# Editing a minibinder against Salinivibrio MutT

The target is the Salinivibrio protein annotated as DNA mismatch repair protein MutT: MEIIAKYTDERVLPLQNKSVIKRDAARAIALDGDEILLMYTARYDDYSLPGGGMDAGETPEQAMIRELREETGARQIRDITPFGCFEEYRPWYRDGADVMHMLSYCFYCRVDRDLGTPTFEHYEFNNGMRPVWVSLNHAIAHNKAVMANSAKAGQSLIRETMLLEMIASQRLEQRHATA

The starting design is a 63-residue minibinder with three helices: MEEEIKKLYEEFAEIYKKNPDADDEKFIKKWVKEKAKKYPNIPKKEVKFAVKMALYFVGGVYR

In silico complex, binder last:
């Protein structure tokens, strides 16, 4: 899968003599018209793509399917195609590492709009995380406002919002190409 | 500077571990303002960064 975007926190540079931990993730892009399936997290008032860390022995596609089912209860996951890979380097203060290097493998897919029951981890439940169908443009504007105004907006919101903007841009190109 | 930022991270992380509601916007803004006054050689953005790292590792927002 091709790397289509990068984010490097300047605080990790230069990487020389720094310990790097690698974490791979998979993320789902499920569209229905102008809406997209996202996770809304009430504690931080933000939107994120369904997804998470890859388990040992999983392909990126297998991890995407597992995370999408777990977080959203999605049914009839189908029409899976690669979107691209997001690469990031961020400061890391855990596991004896100075830097986290993450590749996020992102896939388009389709799912039934009627969702089943999510299987949440403890921290997801405590943070008020729930799946929602939401306007793509609304989610982008909302996340940008959170990043601009919230003292607790996290570093991952940069990636999530960049990805949503890229999804929106590709959809406009597709509409023009079929016109 | 990295060591000072990491110490601020550790201080807020300990507060947040003991007080799950320390991720309140008003509390964070007050804490950042106080630390920026106490340590005028540390840019305010770095104090904010230390808090965000504590929220990330204690609060589980690292997805």
């Amino acid at each position: 899968m091709e790397i289509i975007a990068k984010y490097t926190d300047e605080r990790v540079l230069p990487l020389q003599n720094k310990s790097v931990i690698k974490r791979d993730a998979a993320r789902a892009i499920a569209l229905d018209g102008d809406e997209i399936l996202l996770m809304y997290t009430a504690r931080y008032d933000d939107y994120s793509l369904p997804g998470g860390g890859m388990d040992a022995g999983e392909t990126p596609e297998q991890a995407m399917i597992r995370e999408l089912r777990e977080e959203t209860g999605a049914r009839q996951i189908r029409d899976i195609t690669p979107f691209g890979c997001f690469e990031e380097y961020r400061p890391w203060y855990r596991d004896g590492a100075d830097v986290m290097h993450m590749l996020s493998y992102c896939f388009y897919c389709r799912v039934d709009r009627d969702l089943g029951t999510p299987t949440f981890e403890h921290y997801e439940f405590n943070n008020g995380m729930r799946p929602v169908w939401v306007s793509l443009n609304h989610a982008i504007a909302h996340n940008k406002a959170v990043m601009a105004n919230s003292a607790k907006a996290g570093q991952s919101l940069i990636r999530e919002t960049m990805l949503l903007e890229m999804i929106a841009s590709q959809r406009l190109e597709q509409r023009h190409a079929t016109a | 500077m990295e060591e000072e930022i990491k110490k601020l991270y550790e201080e807020f992380a300990e507060i947040y571990k003991k007080n799950p509601d320390a991720d309140d916007e008003k509390f964070i803004k007050k804490w950042v303002k106080e630390k920026a006054k106490k340590y005028p050689n540390i840019p305010k953005k770095e104090v904010k960064f230390a808090v965000k790292m504590a929220l990330y590792f204690v609060g589980g927002v690292y997805r």

The site mixes aromatic and charged surfaces. The binder's third helix lies against the target's R90, P91, W92, Y93 and R94, and reaches target R11 near its start. Acidic residues around the beginning of the binder's second helix meet the target's R43 and its loop from S150 to K152, while the binder's tail extends to target S156 and R159.

All structures and binding changes here are computed predictions, not measurements. Each variant is made from the best design so far, called the template, and compared with it.

## 1. K to M at position 29

With K to M at position 29, predicted binding improves. This residue in the binder's second helix rests against target A151 before and after the edit, so the contacts do not explain the gain. Possibly an uncharged side chain is a better neighbour for alanine's methyl group. Binder R63 loses a backbone hydrogen bond to target S156, but M29 joins the template.

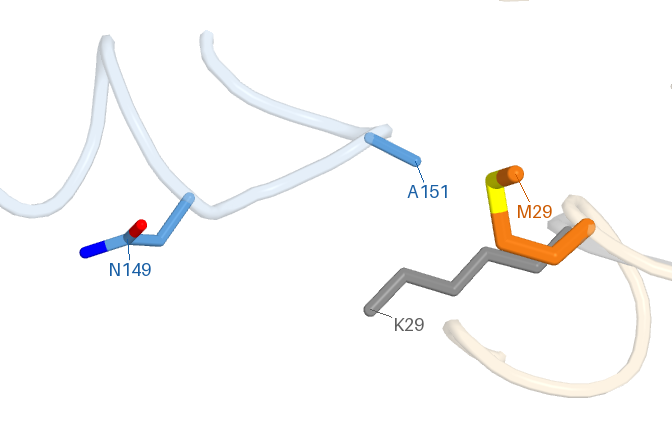
K to M at position 29, with the old side chain in gray, the new one in orange, and target N149 and A151 in blue. In every panel, a dashed line is a polar contact in that particular model; a bond that most other predictions lack is treated as absent in the text.

## 2. M to E at position 53

After M to E at position 53, the binder is expected to lose much of its affinity relative to the template. Binder M53, in the third helix, lies against target P91, Y93 and Q155. With glutamate there, the binder cannot be placed reliably on the target. A likely reason is the cost of burying a negative charge against proline and tyrosine rings. M53 stays.

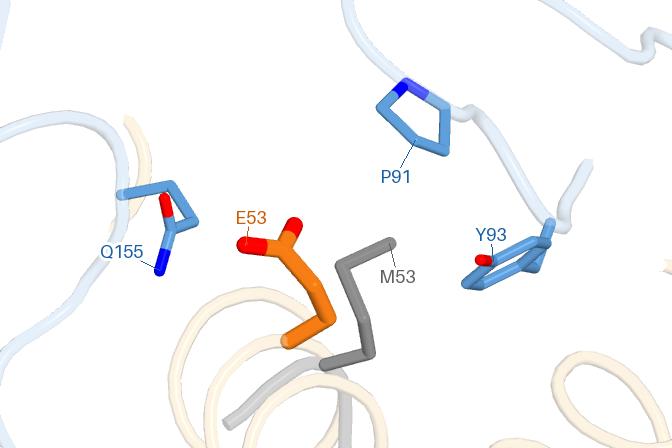
M to E at position 53, beside target P91, Y93 and Q155.

## 3. Y to K at position 56

Y to K at position 56 makes modelled binding far weaker. A turn further along the same helix, binder Y56 hydrogen bonds to target R90 and leans on target W92. The lysine variant has no dependable bound arrangement. It probably suffers both from losing the ring and from bringing a positive charge near an arginine. The template keeps Y56.

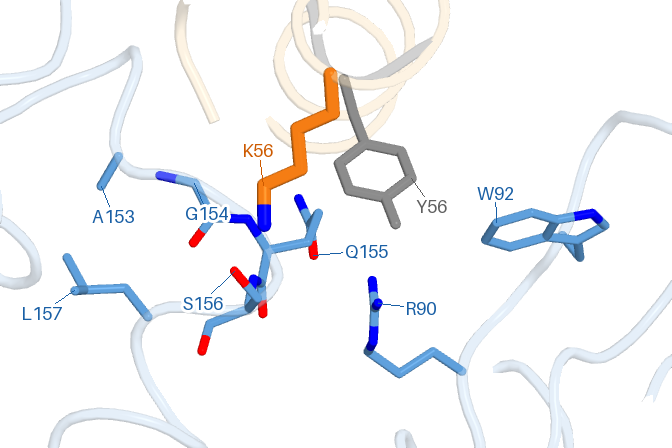
Y to K at position 56, overlaid on the template's pose, with target R90, W92 and A153 through L157.

## 4. F to M at position 49

The variant with F to M at position 49 has much lower predicted affinity than the template. Binder F49, also in the third helix, touches target R11, P91 and Q155. Of these, methionine keeps only R11, and it picks up target Y93. A flexible chain may be a poor substitute for a flat ring, which can lie against both arginine and proline. The edit is dropped.

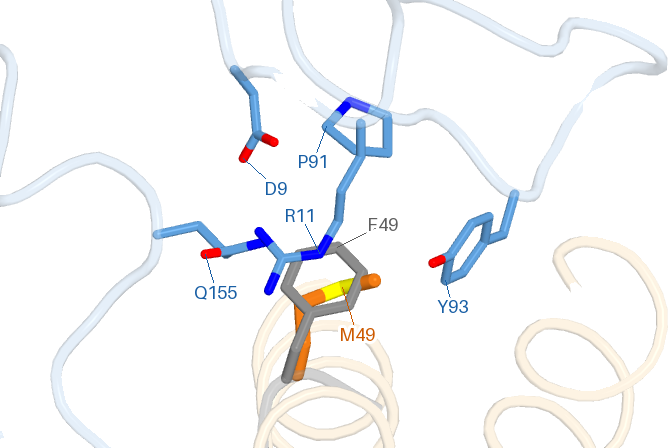
F to M at position 49, among target D9, R11, P91, Y93 and Q155.

## 5. F to W at position 49

Against the template, F to W at position 49 is computed to bind far more weakly. Tryptophan retains target R11 and P91 but exchanges target Q155 for Y93. Elsewhere, binder E25 comes away from target K152, and binder M53 from target P91. Aromatic character alone seems insufficient, and the larger ring may nudge the binder out of position. F49 remains.

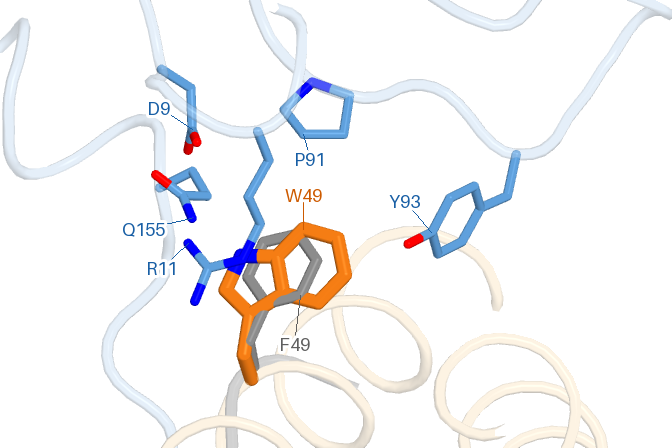
F to W at position 49, with target R11, P91, Y93 and Q155 nearby.

## 6. F to H at position 57

With F to H at position 57, predicted binding suffers. Binder F57, near the end of the third helix, contacts target W92, Y93 and R94. Histidine still touches W92 and R94 and forms backbone-mediated hydrogen bonds with them, but it loses Y93. Those polar interactions apparently do not make up for poorer nonpolar coverage of the patch, and the edit is set aside.

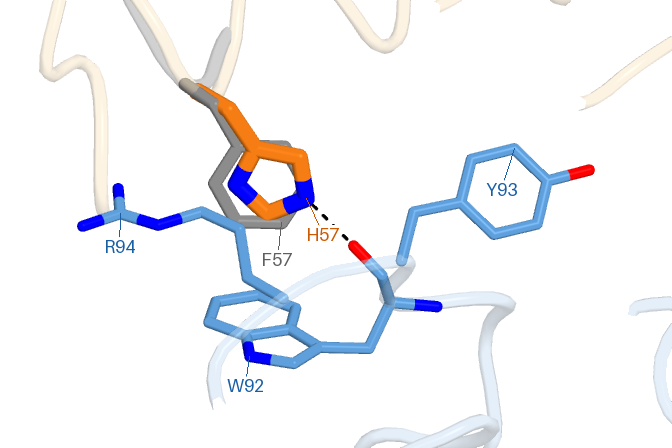
F to H at position 57, against target W92, Y93 and R94.

## 7. Y to W at position 9 and F to H at position 49

After Y to W at position 9 and F to H at position 49, a large loss in affinity is expected. In the binder's first helix, W9 meets target Y93 as the tyrosine did. Binder H49 keeps target R11 and P91, adds Y93 and hydrogen bonds to Q155.

Meanwhile, binder K6 and F57 both lose contact with target Y93, which suggests that packing around that ring is disturbed. The effects of the two edits cannot be separated, and neither is kept.

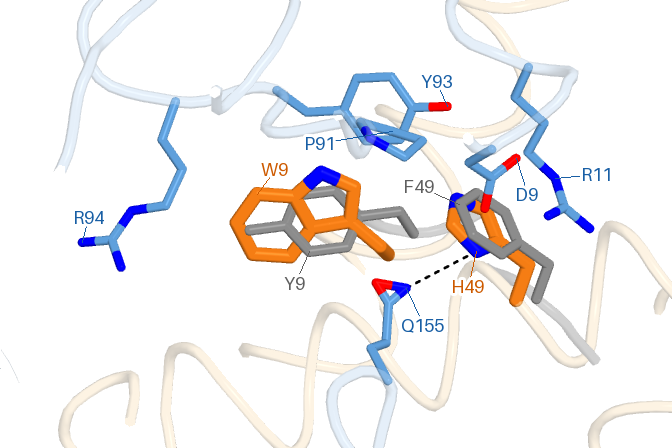
Y to W at position 9 and F to H at position 49, with target R11, P91, Y93 and Q155.

## 8. F to I at position 57

F to I at position 57 makes modelled binding stronger. Isoleucine covers target W92, Y93 and R94 as phenylalanine did, and its backbone hydrogen bonds to R94. Further off, binder K52 settles against target Q155 and binder Y56 against target R90, while binder E2 forms a salt bridge with target K18.

The position evidently does not need a ring, and a compact hydrophobic side chain may let the helix sit better. Binder M53 loses target P91 here too, so that contact looks dispensable. I57 enters the template.

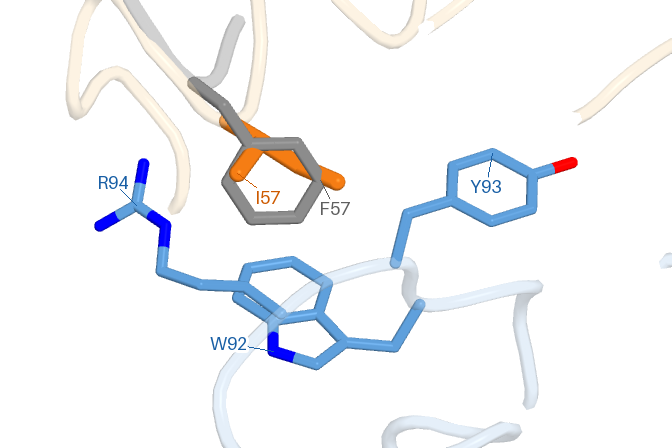
F to I at position 57, against target W92, Y93 and R94.

## 9. E to L at position 46

The variant with E to L at position 46 has far lower predicted affinity than the template. Binder E46, early in the third helix, forms a salt bridge with target R11. Leucine cannot pair with that charge, and no trustworthy placement of the binder emerges. The salt bridge may anchor this end of the helix. E46 stays.

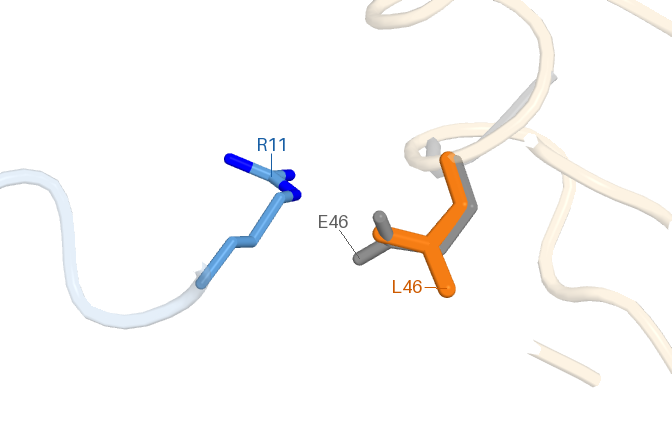
E to L at position 46, overlaid on the template's pose, with target R11.

## 10. F to W at position 49

Against a template that now carries I57, F to W at position 49 is again computed to be far weaker. Tryptophan keeps phenylalanine's contacts with target R11 and P91 and adds Y93. However, binder Y56 loses its contact with target M100 and its hydrogen bond to target S156. The same result in two backgrounds supports the idea that this ring is too bulky, and it is dropped.

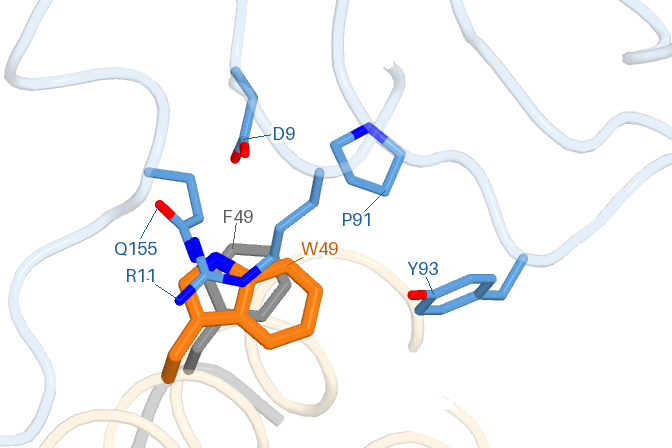
F to W at position 49, among target D9, R11, P91, Y93 and Q155.

## 11. E to D at position 46 and R to H at position 63

With E to D at position 46 and R to H at position 63, predicted binding suffers badly. Binder D46 still forms the salt bridge to target R11. At the binder's tip, R63 has hydrogen bonds to target R27, S48, L49, G51 and R159, a salt bridge to target E71 and contact with target M129. Histidine retains only the backbone bond to R159.

The lost network could be responsible, or the shorter aspartate could pull the helix out of place to reach its partner. This variant cannot distinguish the two, and both edits are discarded.

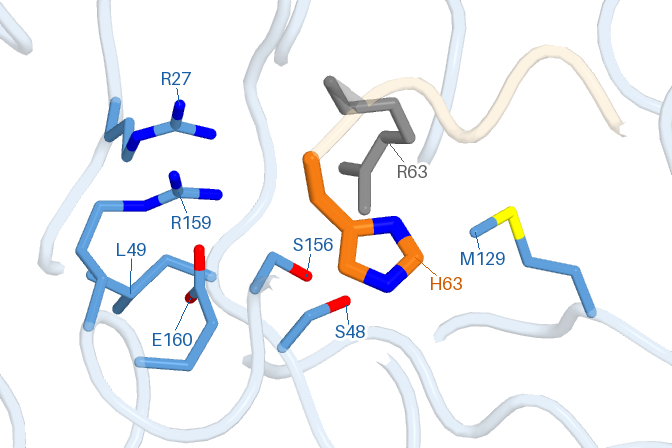
R to H at position 63, with target R27, S48, L49, M129 and R159.

## 12. V to I at position 61

After V to I at position 61, expected affinity is about level with the template's. Binder V61, in the tail, only grazes target Y44, N127 and S156. The slightly larger isoleucine makes fuller contact with target Y44 and reaches target Y123, though apparently not enough to matter. The template keeps V61.

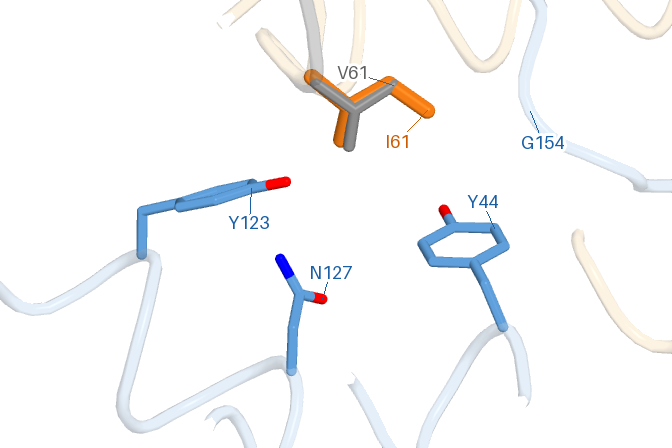
V to I at position 61, near target Y44, Y123 and N127.

## 13. I to Y at position 57

I to Y at position 57 makes modelled binding much weaker. Where isoleucine spans target W92, Y93 and R94, tyrosine touches only R94 and lacks the backbone hydrogen bond. Next door, binder Y56 loses its packing against target R90 and M100. Since phenylalanine covers the whole patch, the added hydroxyl is plausibly what does not fit. I57 stays.

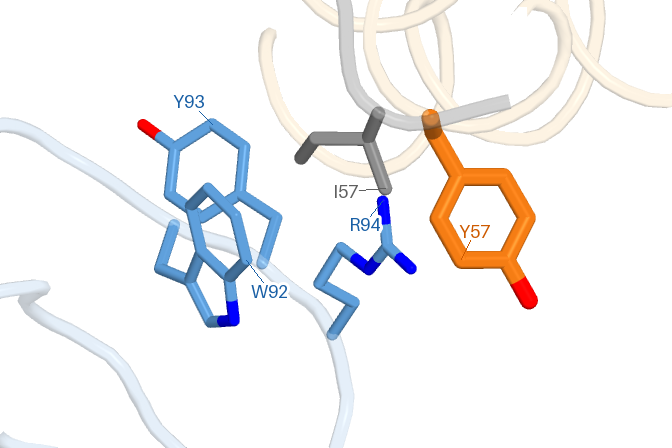
I to Y at position 57, with target W92, Y93 and R94.

## 14. F to I at position 49

The variant with F to I at position 49 has lower predicted affinity than the template. Isoleucine holds on to target R11 but loses target P91. Binder M53 and Y56 pick up contacts with that proline, which may soften the loss. A branched side chain seems unable to span the surface as the phenyl ring does, and F49 is retained.

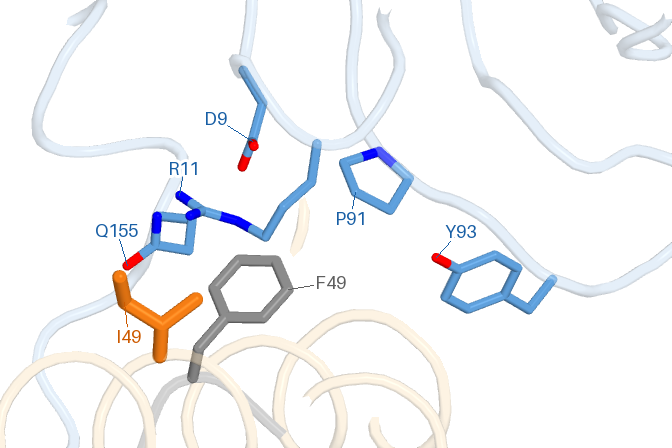
F to I at position 49, among target D9, R11, P91, Y93 and Q155.

## 15. V to W at position 61 and R to K at position 63

Against the template, V to W at position 61 together with R to K at position 63 is computed to bind more strongly. Binder W61 lies against target Y44, N127 and M129, where valine made only glancing contact. Binder K63 gives up the arginine's polar network and merely brushes target G52 and G53.

The broad tryptophan ring is a plausible source of the gain, but neither edit is tested alone. The arginine's network is apparently not essential here, which casts some suspicion on D46 in variant 11. Both edits join the template.

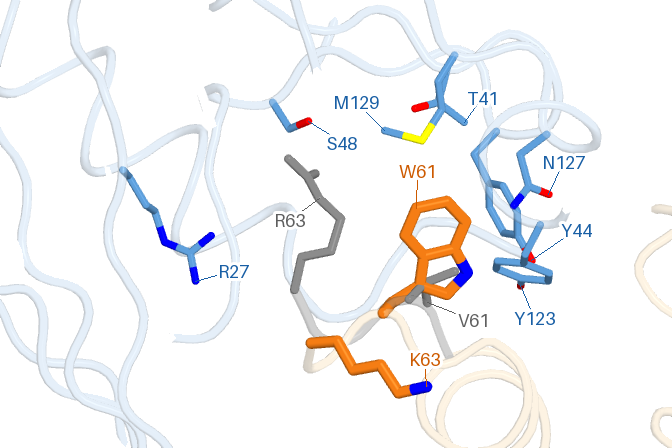
V to W at position 61 and R to K at position 63, with target R27, Y44, S48, N127 and M129.

## 16. I to V at position 57

With I to V at position 57, predicted binding falls sharply. Valine is just one carbon smaller, yet it loses target W92 and Y93 and rests only on R94. It gains a backbone hydrogen bond there, and binder K63 gains a salt bridge to target E71, but reaching the aromatic pair seems to matter more. The edit is not kept.

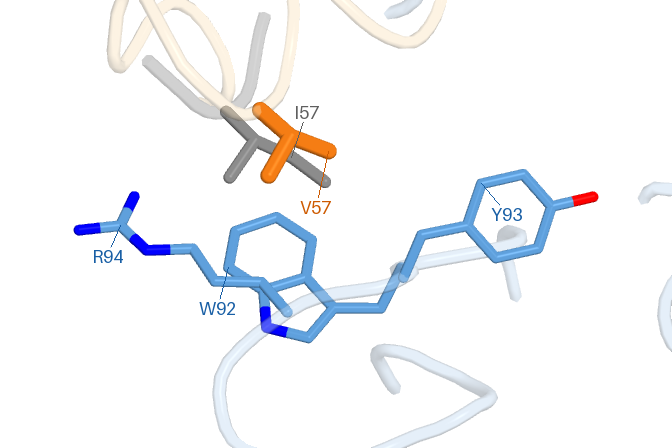
I to V at position 57, with target W92, Y93 and R94.

## The final design

The best design overall is variant 15: MEEEIKKLYEEFAEIYKKNPDADDEKFIMKWVKEKAKKYPNIPKKEVKFAVKMALYIVGGWYK

It carries K to M at position 29, F to I at position 57, V to W at position 61 and R to K at position 63. It is predicted to bind far better than the starting design, with a confidently modelled interface.

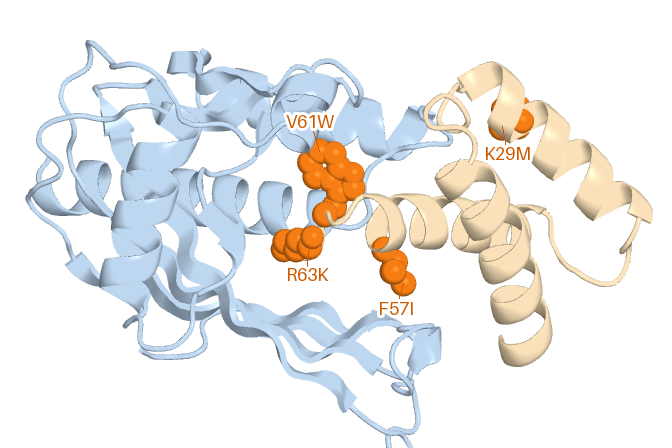
The final complex, with the target in pale blue, the binder in pale orange and the side chains that differ from the start as orange spheres.

## What this target wants from a binder

The predictions favor an interface carried by the binder's third helix. They prefer glutamate at position 46 to pair with target R11, and phenylalanine at 49 to cover target R11 and P91. Further along, they favor methionine at 53 against target Y93 and Q155, tyrosine at 56 against target R90 and W92, and isoleucine at 57 across target W92, Y93 and R94. Outside that core, they favor methionine at 29 beside target A151, and tryptophan at 61 beside target Y44, N127 and M129, tested only alongside lysine at 63.

The same predictions argue against placing a charge at binder position 53 or 56, or removing the one at 46. Shape appears to matter as much as hydrophobicity: methionine, tryptophan and isoleucine all fall short at 49. At 57, the side chains to avoid are those that lose part of the target's aromatic pair, even when they bring a new hydrogen bond.